# Mutating an antibody Fv against a HigA family antitoxin

The target is a HigA family addiction module antitoxin from Coriobacteriaceae: MSGLSISAQLQRGDSQLAPVTPGEPLVEELLVPMGVSQHRLAQEAGIPERRINRMVLSQCPVTADIDFRLCRFFGLSDGYWLRAQAVYDVDAA

Starting heavy (H:) and light (L:) chains, each numbered sequentially: VH: QVHLVQSGAEVKKPGASVKVSCKASGYNFTKRAMHWVRQAPGQRLEWMGWILPSYGITRYSQKFQDRVTITRDTSASTAYMELSSLRSEDTAVYYCALLWTGGGRTTEDIWGQGTMVTVSS VL: DIVMTQSPDSLAVSLGERATINCKSSQNVFYDDNGNELLAWYQQKPGQPPKLLFYWASTRFSGVPDRFSGSGSGTDFTLTISSLQAEDVAVYYCHQMDGLPQTFGGGTKVEIK

Modelled complex:
Amino acid sequence: MSGLSISAQLQRGDSQLAPVTPGEPLVEELLVPMGVSQHRLAQEAGIPERRINRMVLSQCPVTADIDFRLCRFFGLSDGYWLRAQAVYDVDAA
Amino acid sequence: QVHLVQSGAEVKKPGASVKVSCKASGYNFTKRAMHWVRQAPGQRLEWMGWILPSYGITRYSQKFQDRVTITRDTSASTAYMELSSLRSEDTAVYYCALLWTGGGRTTEDIWGQGTMVTVSS
Amino acid sequence: DIVMTQSPDSLAVSLGERATINCKSSQNVFYDDNGNELLAWYQQKPGQPPKLLFYWASTRFSGVPDRFSGSGSGTDFTLTISSLQAEDVAVYYCHQMDGLPQTFGGGTKVEIK
């Protein structure tokens, strides 16, 4: 079984484990398997690279603009990253 | 052991389509992007596109975007590449591959055995 | 797209002599998150799929003999075989390995003189 998808993580909301940041599945479930660097993601999605780096490090929340741009790049449904952020915010509280 | 085993050689007429399969084993099929690369006789390797099997996300070379479709069946650990509207210049060996990739990590670089597709009238 | 231009197209070298293969990209190749350049070298023998020799421009892949070396940066890269052996007869390709689009050089055929 491969690692959990971001959708599975959203559905579980397992509070007994360390909260899963939106940056973790971005790197581990998408960028690494695709072989895409954060630099290249930034260029292709039109997001400042520093902003991607901070999201990966959980130093800023996902915004609607970031969600939109990431979803367009990956071909995911709108709100995908905002829902991941919401799950993280609940688990971290 | 990681292995990629492709379907057999095909002979097609101009205007037809071909669908090449690539069965993967020895690793978690959903954790690595599968690439397709072709090589016409005596010519350079030419990247066609890739698929991330977990999400079904694809990207295609602009040259092939109108004619190529890459799909997968995760239950069968198999990727497919379909090329439509074949022309004689599409005569080539078609490879599936797990390419060494960026992201600051090393992975194995594994190629299928290749599938010869011959397009002739 | 990044155009990869190899020179020469073919190269005849006596056994035991040095073979030098050059690759020039139309712009700087991409790099990974650790700053490593995403440039690879492949060897291909007739009827076989390509085999990786070097990645990150100069890092030797496992099992590649010491007589092979990769060097260069930015737009200019070199693969060198210090002492050509009979089993090194092949076509060699450079490859820029980013996510979109990936491109290969035109190849350099190495033969024994």

All structures and changes in binding here are computed, and none is confirmed by measurement.

## 1. H:p.Gly103Asn

H:Gly103, in CDR-H3, has no steady target contact. Is binding lost with asparagine here?

Prediction: No, it is gained. The new amide hydrogen-bonds to the backbone of target Val36, probably anchoring the loop, and L:Asp33 no longer lies near the like charge of target Glu49. This mutant becomes the reference, the design to beat.

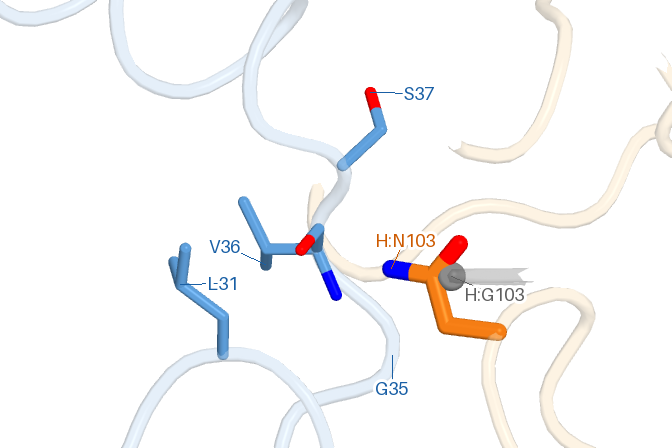
H:p.Gly103Asn near target Gly35, Val36 and Ser37, with the old residue gray, the new orange and the target blue. In every panel, a dashed line is a polar contact in that particular model; some don't hold up in repeat predictions, and the text doesn't count them.

## 2. H:p.Leu52Val and L:p.Phe30Leu

H:Leu52, in CDR-H2, rests against target Leu30 and Met34, and L:Phe30, in CDR-L1, against target Arg40. Would these smaller side chains raise or lower binding relative to the reference?

Prediction: Lower it sharply, most likely. Valine reaches only Met34, and leucine shifts to target His39. L:Asp33 also loses target Ser37, and L:Leu100 loses target Phe73. Looser packing is a plausible cause, though either mutation could be responsible.

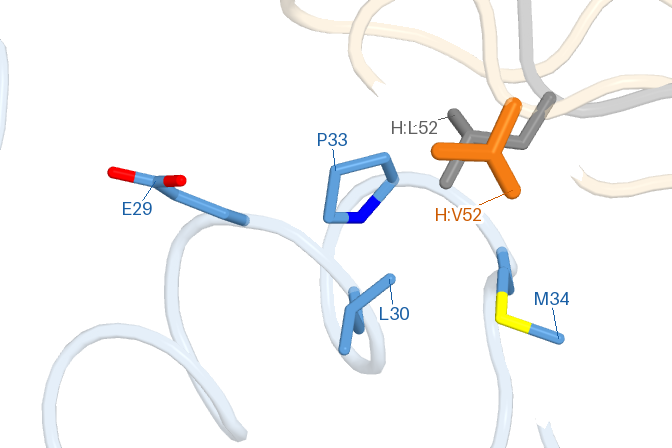
H:p.Leu52Val beside target Leu30, Pro33 and Met34.

## 3. H:p.Leu52Phe and L:p.Asp33Pro

H:Leu52 again starts against target Leu30 and Met34. L:Asp33, in CDR-L1, touches target Ser37 and Gln38 and hydrogen-bonds to the Gln38 backbone. Does this pair reduce affinity?

Prediction: Yes, affinity seems to fall steeply. No reliable bound structure emerges. Phenylalanine may crowd its site, or proline may distort the loop while giving up the hydrogen bond.

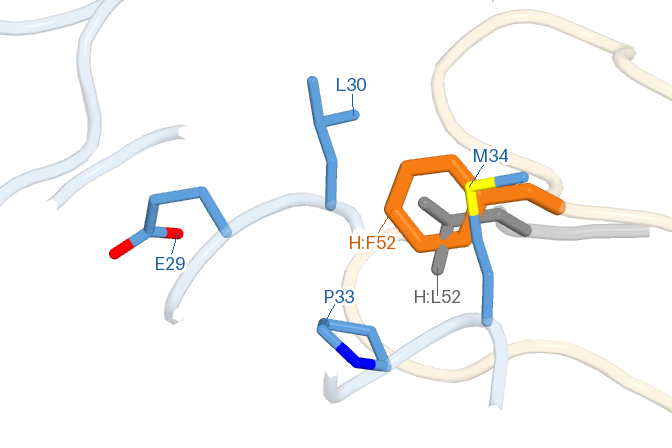
H:p.Leu52Phe with target Leu30, Pro33 and Met34.

## 4. H:p.Ala33Tyr

H:Ala33, in CDR-H1, makes a backbone-to-backbone hydrogen bond with target Pro33. Does tyrosine leave binding unchanged?

Prediction: No, binding goes far down. The mutant cannot be placed confidently on the target. Where the main chains approach so closely, there is probably no room for a ring.

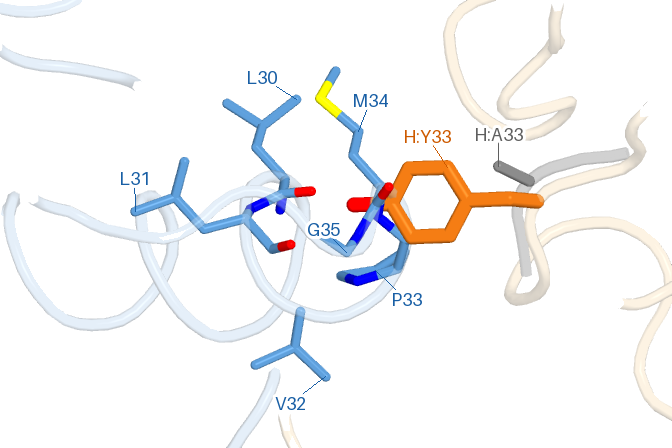
H:p.Ala33Tyr laid onto the reference pose, near target Val32, Pro33 and Met34.

## 5. H:p.Thr101Met and H:p.Asn103Thr

In CDR-H3, H:Thr101 lies against target Gly35, and H:Asn103 bonds to the target Val36 backbone. Does this pair improve, impair or maintain binding?

Prediction: It likely impairs it. Methionine spreads over target Val32, Pro33 and Gly35, while threonine meets Gly35 without making the hydrogen bond. The added packing may not repay that loss, though neither mutation is tested alone.

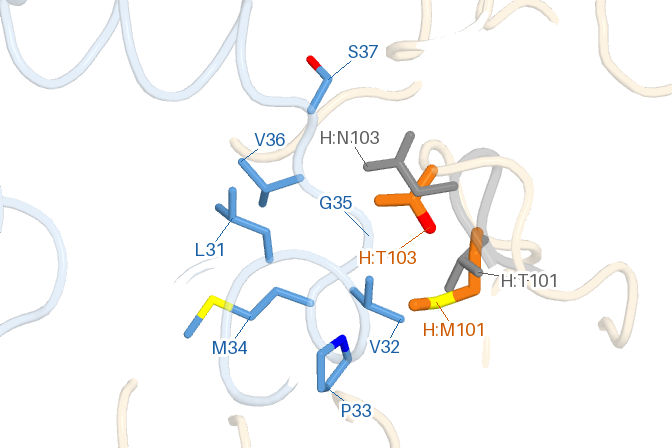
H:p.Thr101Met and H:p.Asn103Thr along target Val32, Pro33, Gly35 and Val36.

## 6. L:p.Met97Phe and L:p.Gln102Ser

Neither of these CDR-L3 residues touches the target steadily. Does replacing them cost us any binding?

Prediction: No cost; binding roughly holds. Phenylalanine reaches target Gly35, apparently to little net effect, and serine stays out of contact. The reference is unchanged.

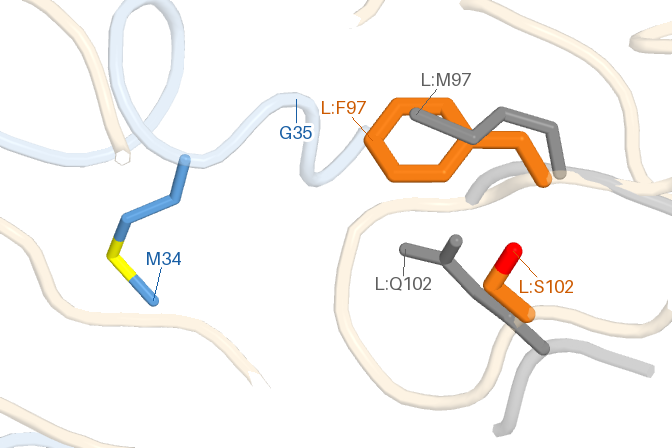
L:p.Met97Phe and L:p.Gln102Ser with target Met34 and Gly35.

## 7. L:p.Leu100Lys

L:Leu100, in CDR-L3, nestles among target Val36, Arg40, Glu44 and Phe73. Is binding lost with lysine?

Prediction: Yes, binding declines. Lysine only grazes Arg40 and Glu44 and leaves Val36 and Phe73 behind. Despite the nearby glutamate, this site seems to prefer hydrophobic packing to a positive charge.

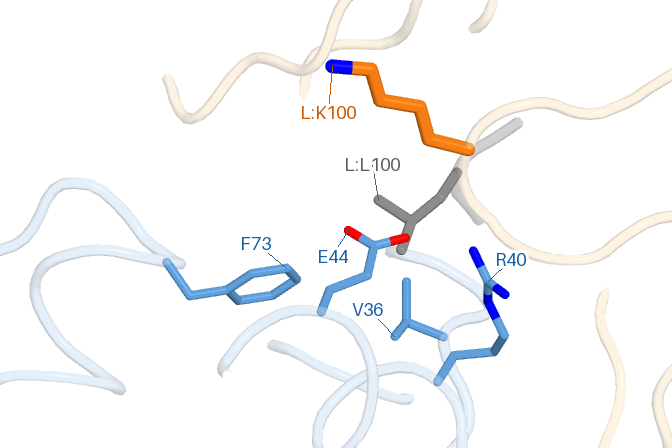
L:p.Leu100Lys among target Val36, Arg40, Glu44 and Phe73.

## 8. H:p.Ser54Gln and H:p.Arg59Ser

In CDR-H2, H:Ser54 brushes target Glu29, and H:Arg59 hydrogen-bonds to the backbone of target Phe73. Would these mutations raise or lower binding?

Prediction: Lower it greatly, most likely. The complex has no dependable model. Serine is probably too short to replace arginine's bond, but the larger glutamine could also interfere.

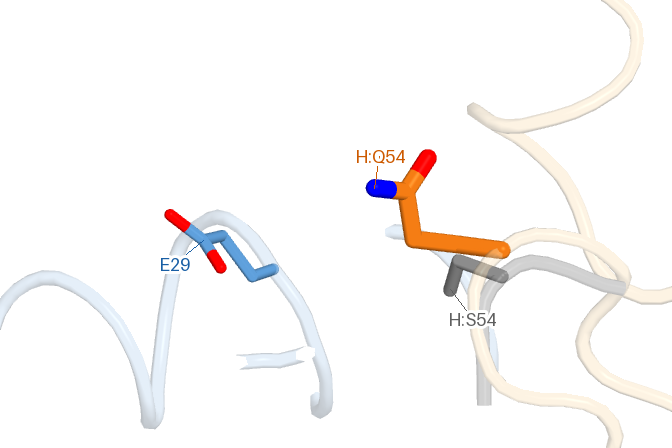
H:p.Ser54Gln next to target Glu29.

## 9. L:p.Asp98Ile and L:p.Leu100Ser

L:Asp98, in CDR-L3, forms a salt bridge with target Arg40, while L:Leu100 fills the site between target Val36, Arg40, Glu44 and Phe73. Does this pair reduce affinity?

Prediction: Yes, affinity seems to drop heavily. The binding arrangement becomes uncertain. Removing both a charge partner and a hydrophobic anchor presumably undermines this loop's grip.

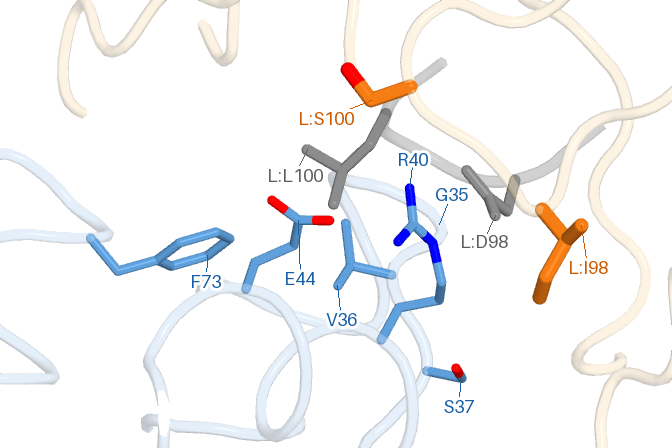
L:p.Asp98Ile and L:p.Leu100Ser laid onto the reference pose, near target Val36, Arg40, Glu44 and Phe73.

## 10. L:p.Phe30His and L:p.Pro101Ser

L:Phe30 leans on target Arg40, and L:Pro101, in CDR-L3, has no lasting target contact. Do these mutations leave binding unchanged?

Prediction: No, binding goes up. Histidine keeps a ring against Arg40, which serine now touches lightly. A more polar setting may suit the arginine, or losing proline may relax the loop. Both mutations enter the reference.

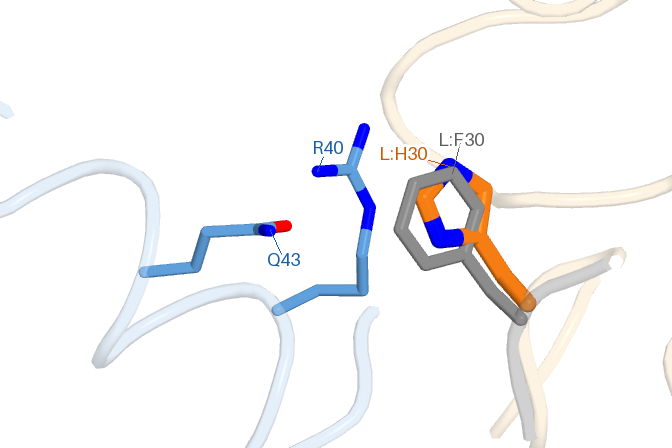
L:p.Phe30His near target Arg40 and Gln43.

## 11. H:p.Asn103Trp and L:p.Asp98Asn

In the new reference, H:Asn103 only skims target Val32 and Val36, while L:Asp98 keeps its salt bridge to target Arg40. Estimate whether this pair improves, impairs or maintains binding.

Prediction: It likely impairs it severely. Tryptophan covers target Gly35, Val36 and Ser37, but L:Asn98 makes only glancing contacts. Hydrogen bonds appear from L:His30 to Arg40 and from L:Gly99 to target Met34, and H:Ile57 reaches target Leu76. The lost salt bridge may outweigh these gains, or tryptophan may itself fit poorly.

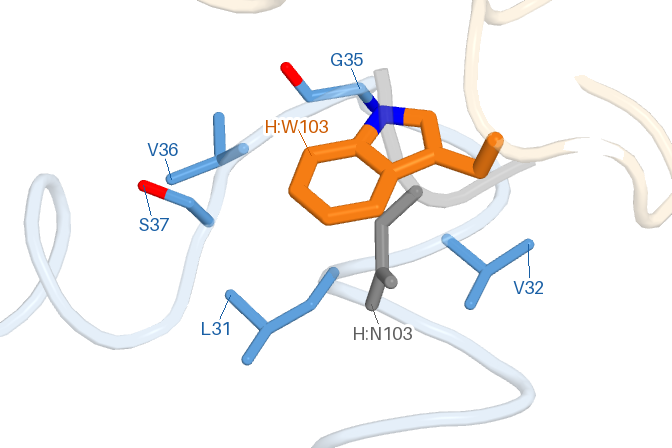
H:p.Asn103Trp against target Gly35, Val36 and Ser37.

## 12. L:p.Asp33Ile

L:Asp33 sits against target Ser37 and Gln38, bonding to the Gln38 backbone. Does isoleucine cost us anything?

Prediction: Yes, some binding is lost. Isoleucine scarcely reaches Gln38, and its side chain cannot hydrogen-bond. This stretch of backbone appears to favor a polar partner.

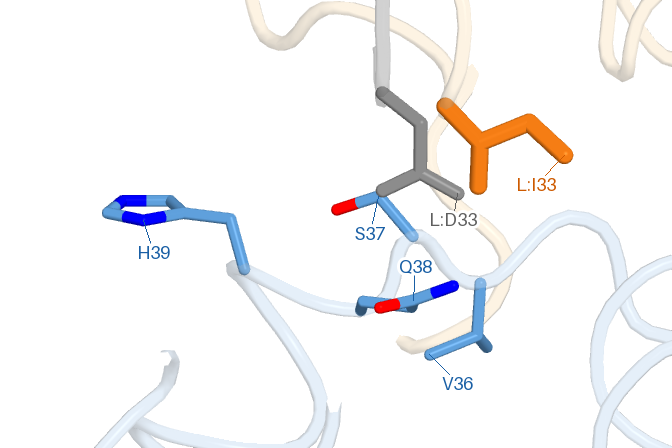
L:p.Asp33Ile beside target Ser37, Gln38 and His39.

## 13. L:p.Tyr31Asp and L:p.Leu100Ile

L:Tyr31, in CDR-L1, just touches target Ser37, and L:Leu100 contacts target Val36, Arg40, Glu44 and Phe73. Is binding lost with this pair?

Prediction: Yes, binding declines. Both replacements keep the old contacts, but L:His30 leaves Arg40. L:Asp33 stops packing against target Gln38, bonds to the target His39 backbone and nears the like charge of target Glu49. A disturbed CDR-L1 may be the cause, although isoleucine's shape could matter too.

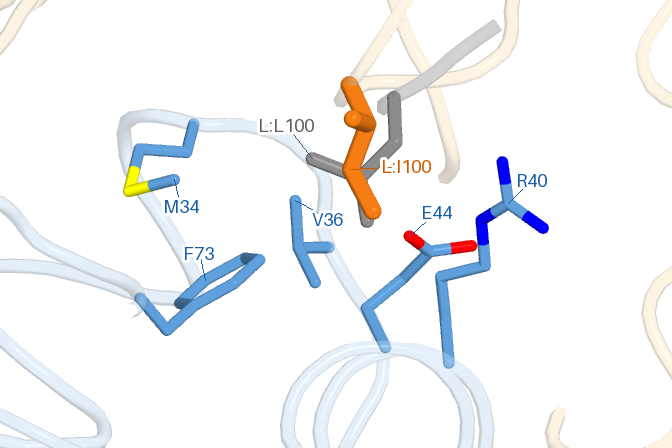
L:p.Leu100Ile amid target Val36, Arg40, Glu44 and Phe73.

## 14. L:p.Leu100Ala and L:p.Ser101Arg

L:Leu100 occupies the same site, and its neighbor L:Ser101 grazes target Arg40. Would these mutations raise or lower binding?

Prediction: Lower it, most likely. Alanine loses target Phe73 and barely meets the rest of the site, and arginine finds no steady partner. H:Asn103 reaches target Gly35, and L:Tyr31 and L:Asp33 hydrogen-bond to target His39, but these gains seem unable to offset an underfilled site or a positive charge near Arg40.

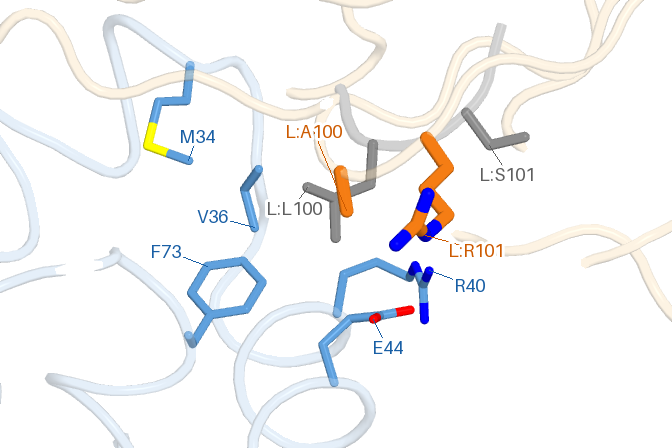
L:p.Leu100Ala and L:p.Ser101Arg with target Val36, Arg40, Glu44 and Phe73.

## 15. H:p.Trp100Gln and L:p.Met97Gln

Neither H:Trp100, in CDR-H3, nor L:Met97, in CDR-L3, contacts the target consistently. Do glutamines here reduce affinity?

Prediction: No, affinity seems to increase. Neither glutamine makes steady target contact, so the contacts do not explain the gain. Both are kept.

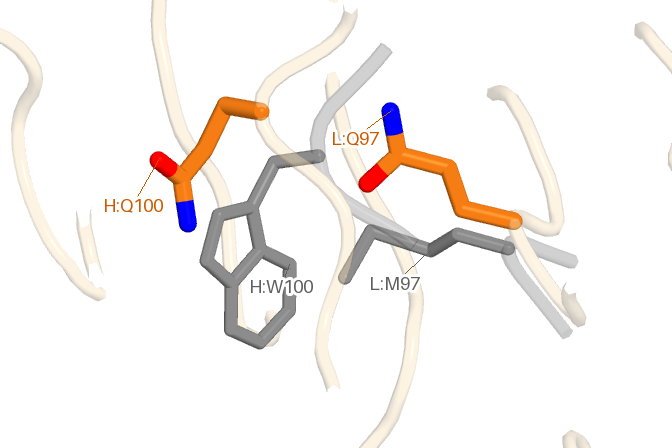
H:p.Trp100Gln and L:p.Met97Gln, with no target residue close enough to draw.

## What this target favors

The best design is mutant 15: VH: QVHLVQSGAEVKKPGASVKVSCKASGYNFTKRAMHWVRQAPGQRLEWMGWILPSYGITRYSQKFQDRVTITRDTSASTAYMELSSLRSEDTAVYYCALLQTGNGRTTEDIWGQGTMVTVSS VL: DIVMTQSPDSLAVSLGERATINCKSSQNVHYDDNGNELLAWYQQKPGQPPKLLFYWASTRFSGVPDRFSGSGSGTDFTLTISSLQAEDVAVYYCHQQDGLSQTFGGGTKVEIK

It carries H:p.Trp100Gln, H:p.Gly103Asn, L:p.Phe30His, L:p.Met97Gln and L:p.Pro101Ser. Its interface is modelled confidently, and it is predicted to bind far better than the starting design.

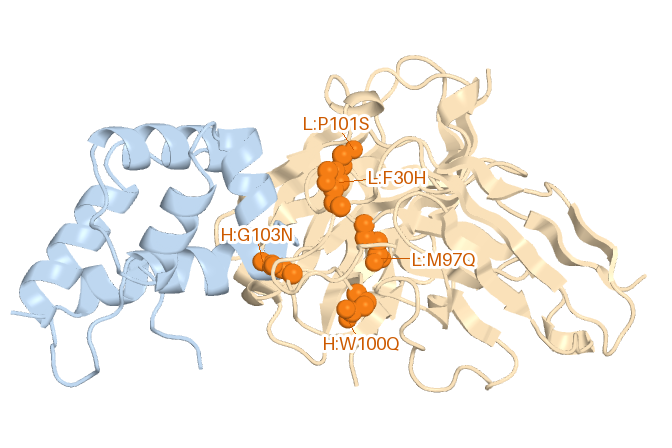
The final complex, with the target pale blue, the binder pale orange and side chains that differ from the start as orange spheres.

The predictions favor a hydrophobic CDR-H2 face, with H:Trp50 on target Met34, H:Leu52 on target Leu30 and Pro33, and H:Ile57 on target Phe74. H:Tyr55 adds packing and hydrogen-bonds to target Glu29 and Tyr80, while H:Arg105 pairs with target Glu28. Of these positions, only H:52 is varied, and never alone.

Exposed target backbone appears to want polar partners: H:Asn103 for Val36, L:Asp33 for Gln38 and H:Arg59 for Phe73. Around target Arg40, the favored arrangement is an acid at L:98, a ring at L:30 and leucine at L:100.

Single mutations argue against a large ring at H:33, lysine at L:100 and isoleucine at L:33. Paired mutations add caution about resizing H:Leu52, shortening H:Arg59 or neutralizing L:Asp98. Extra contacts that come at the expense of these anchors are not predicted to pay.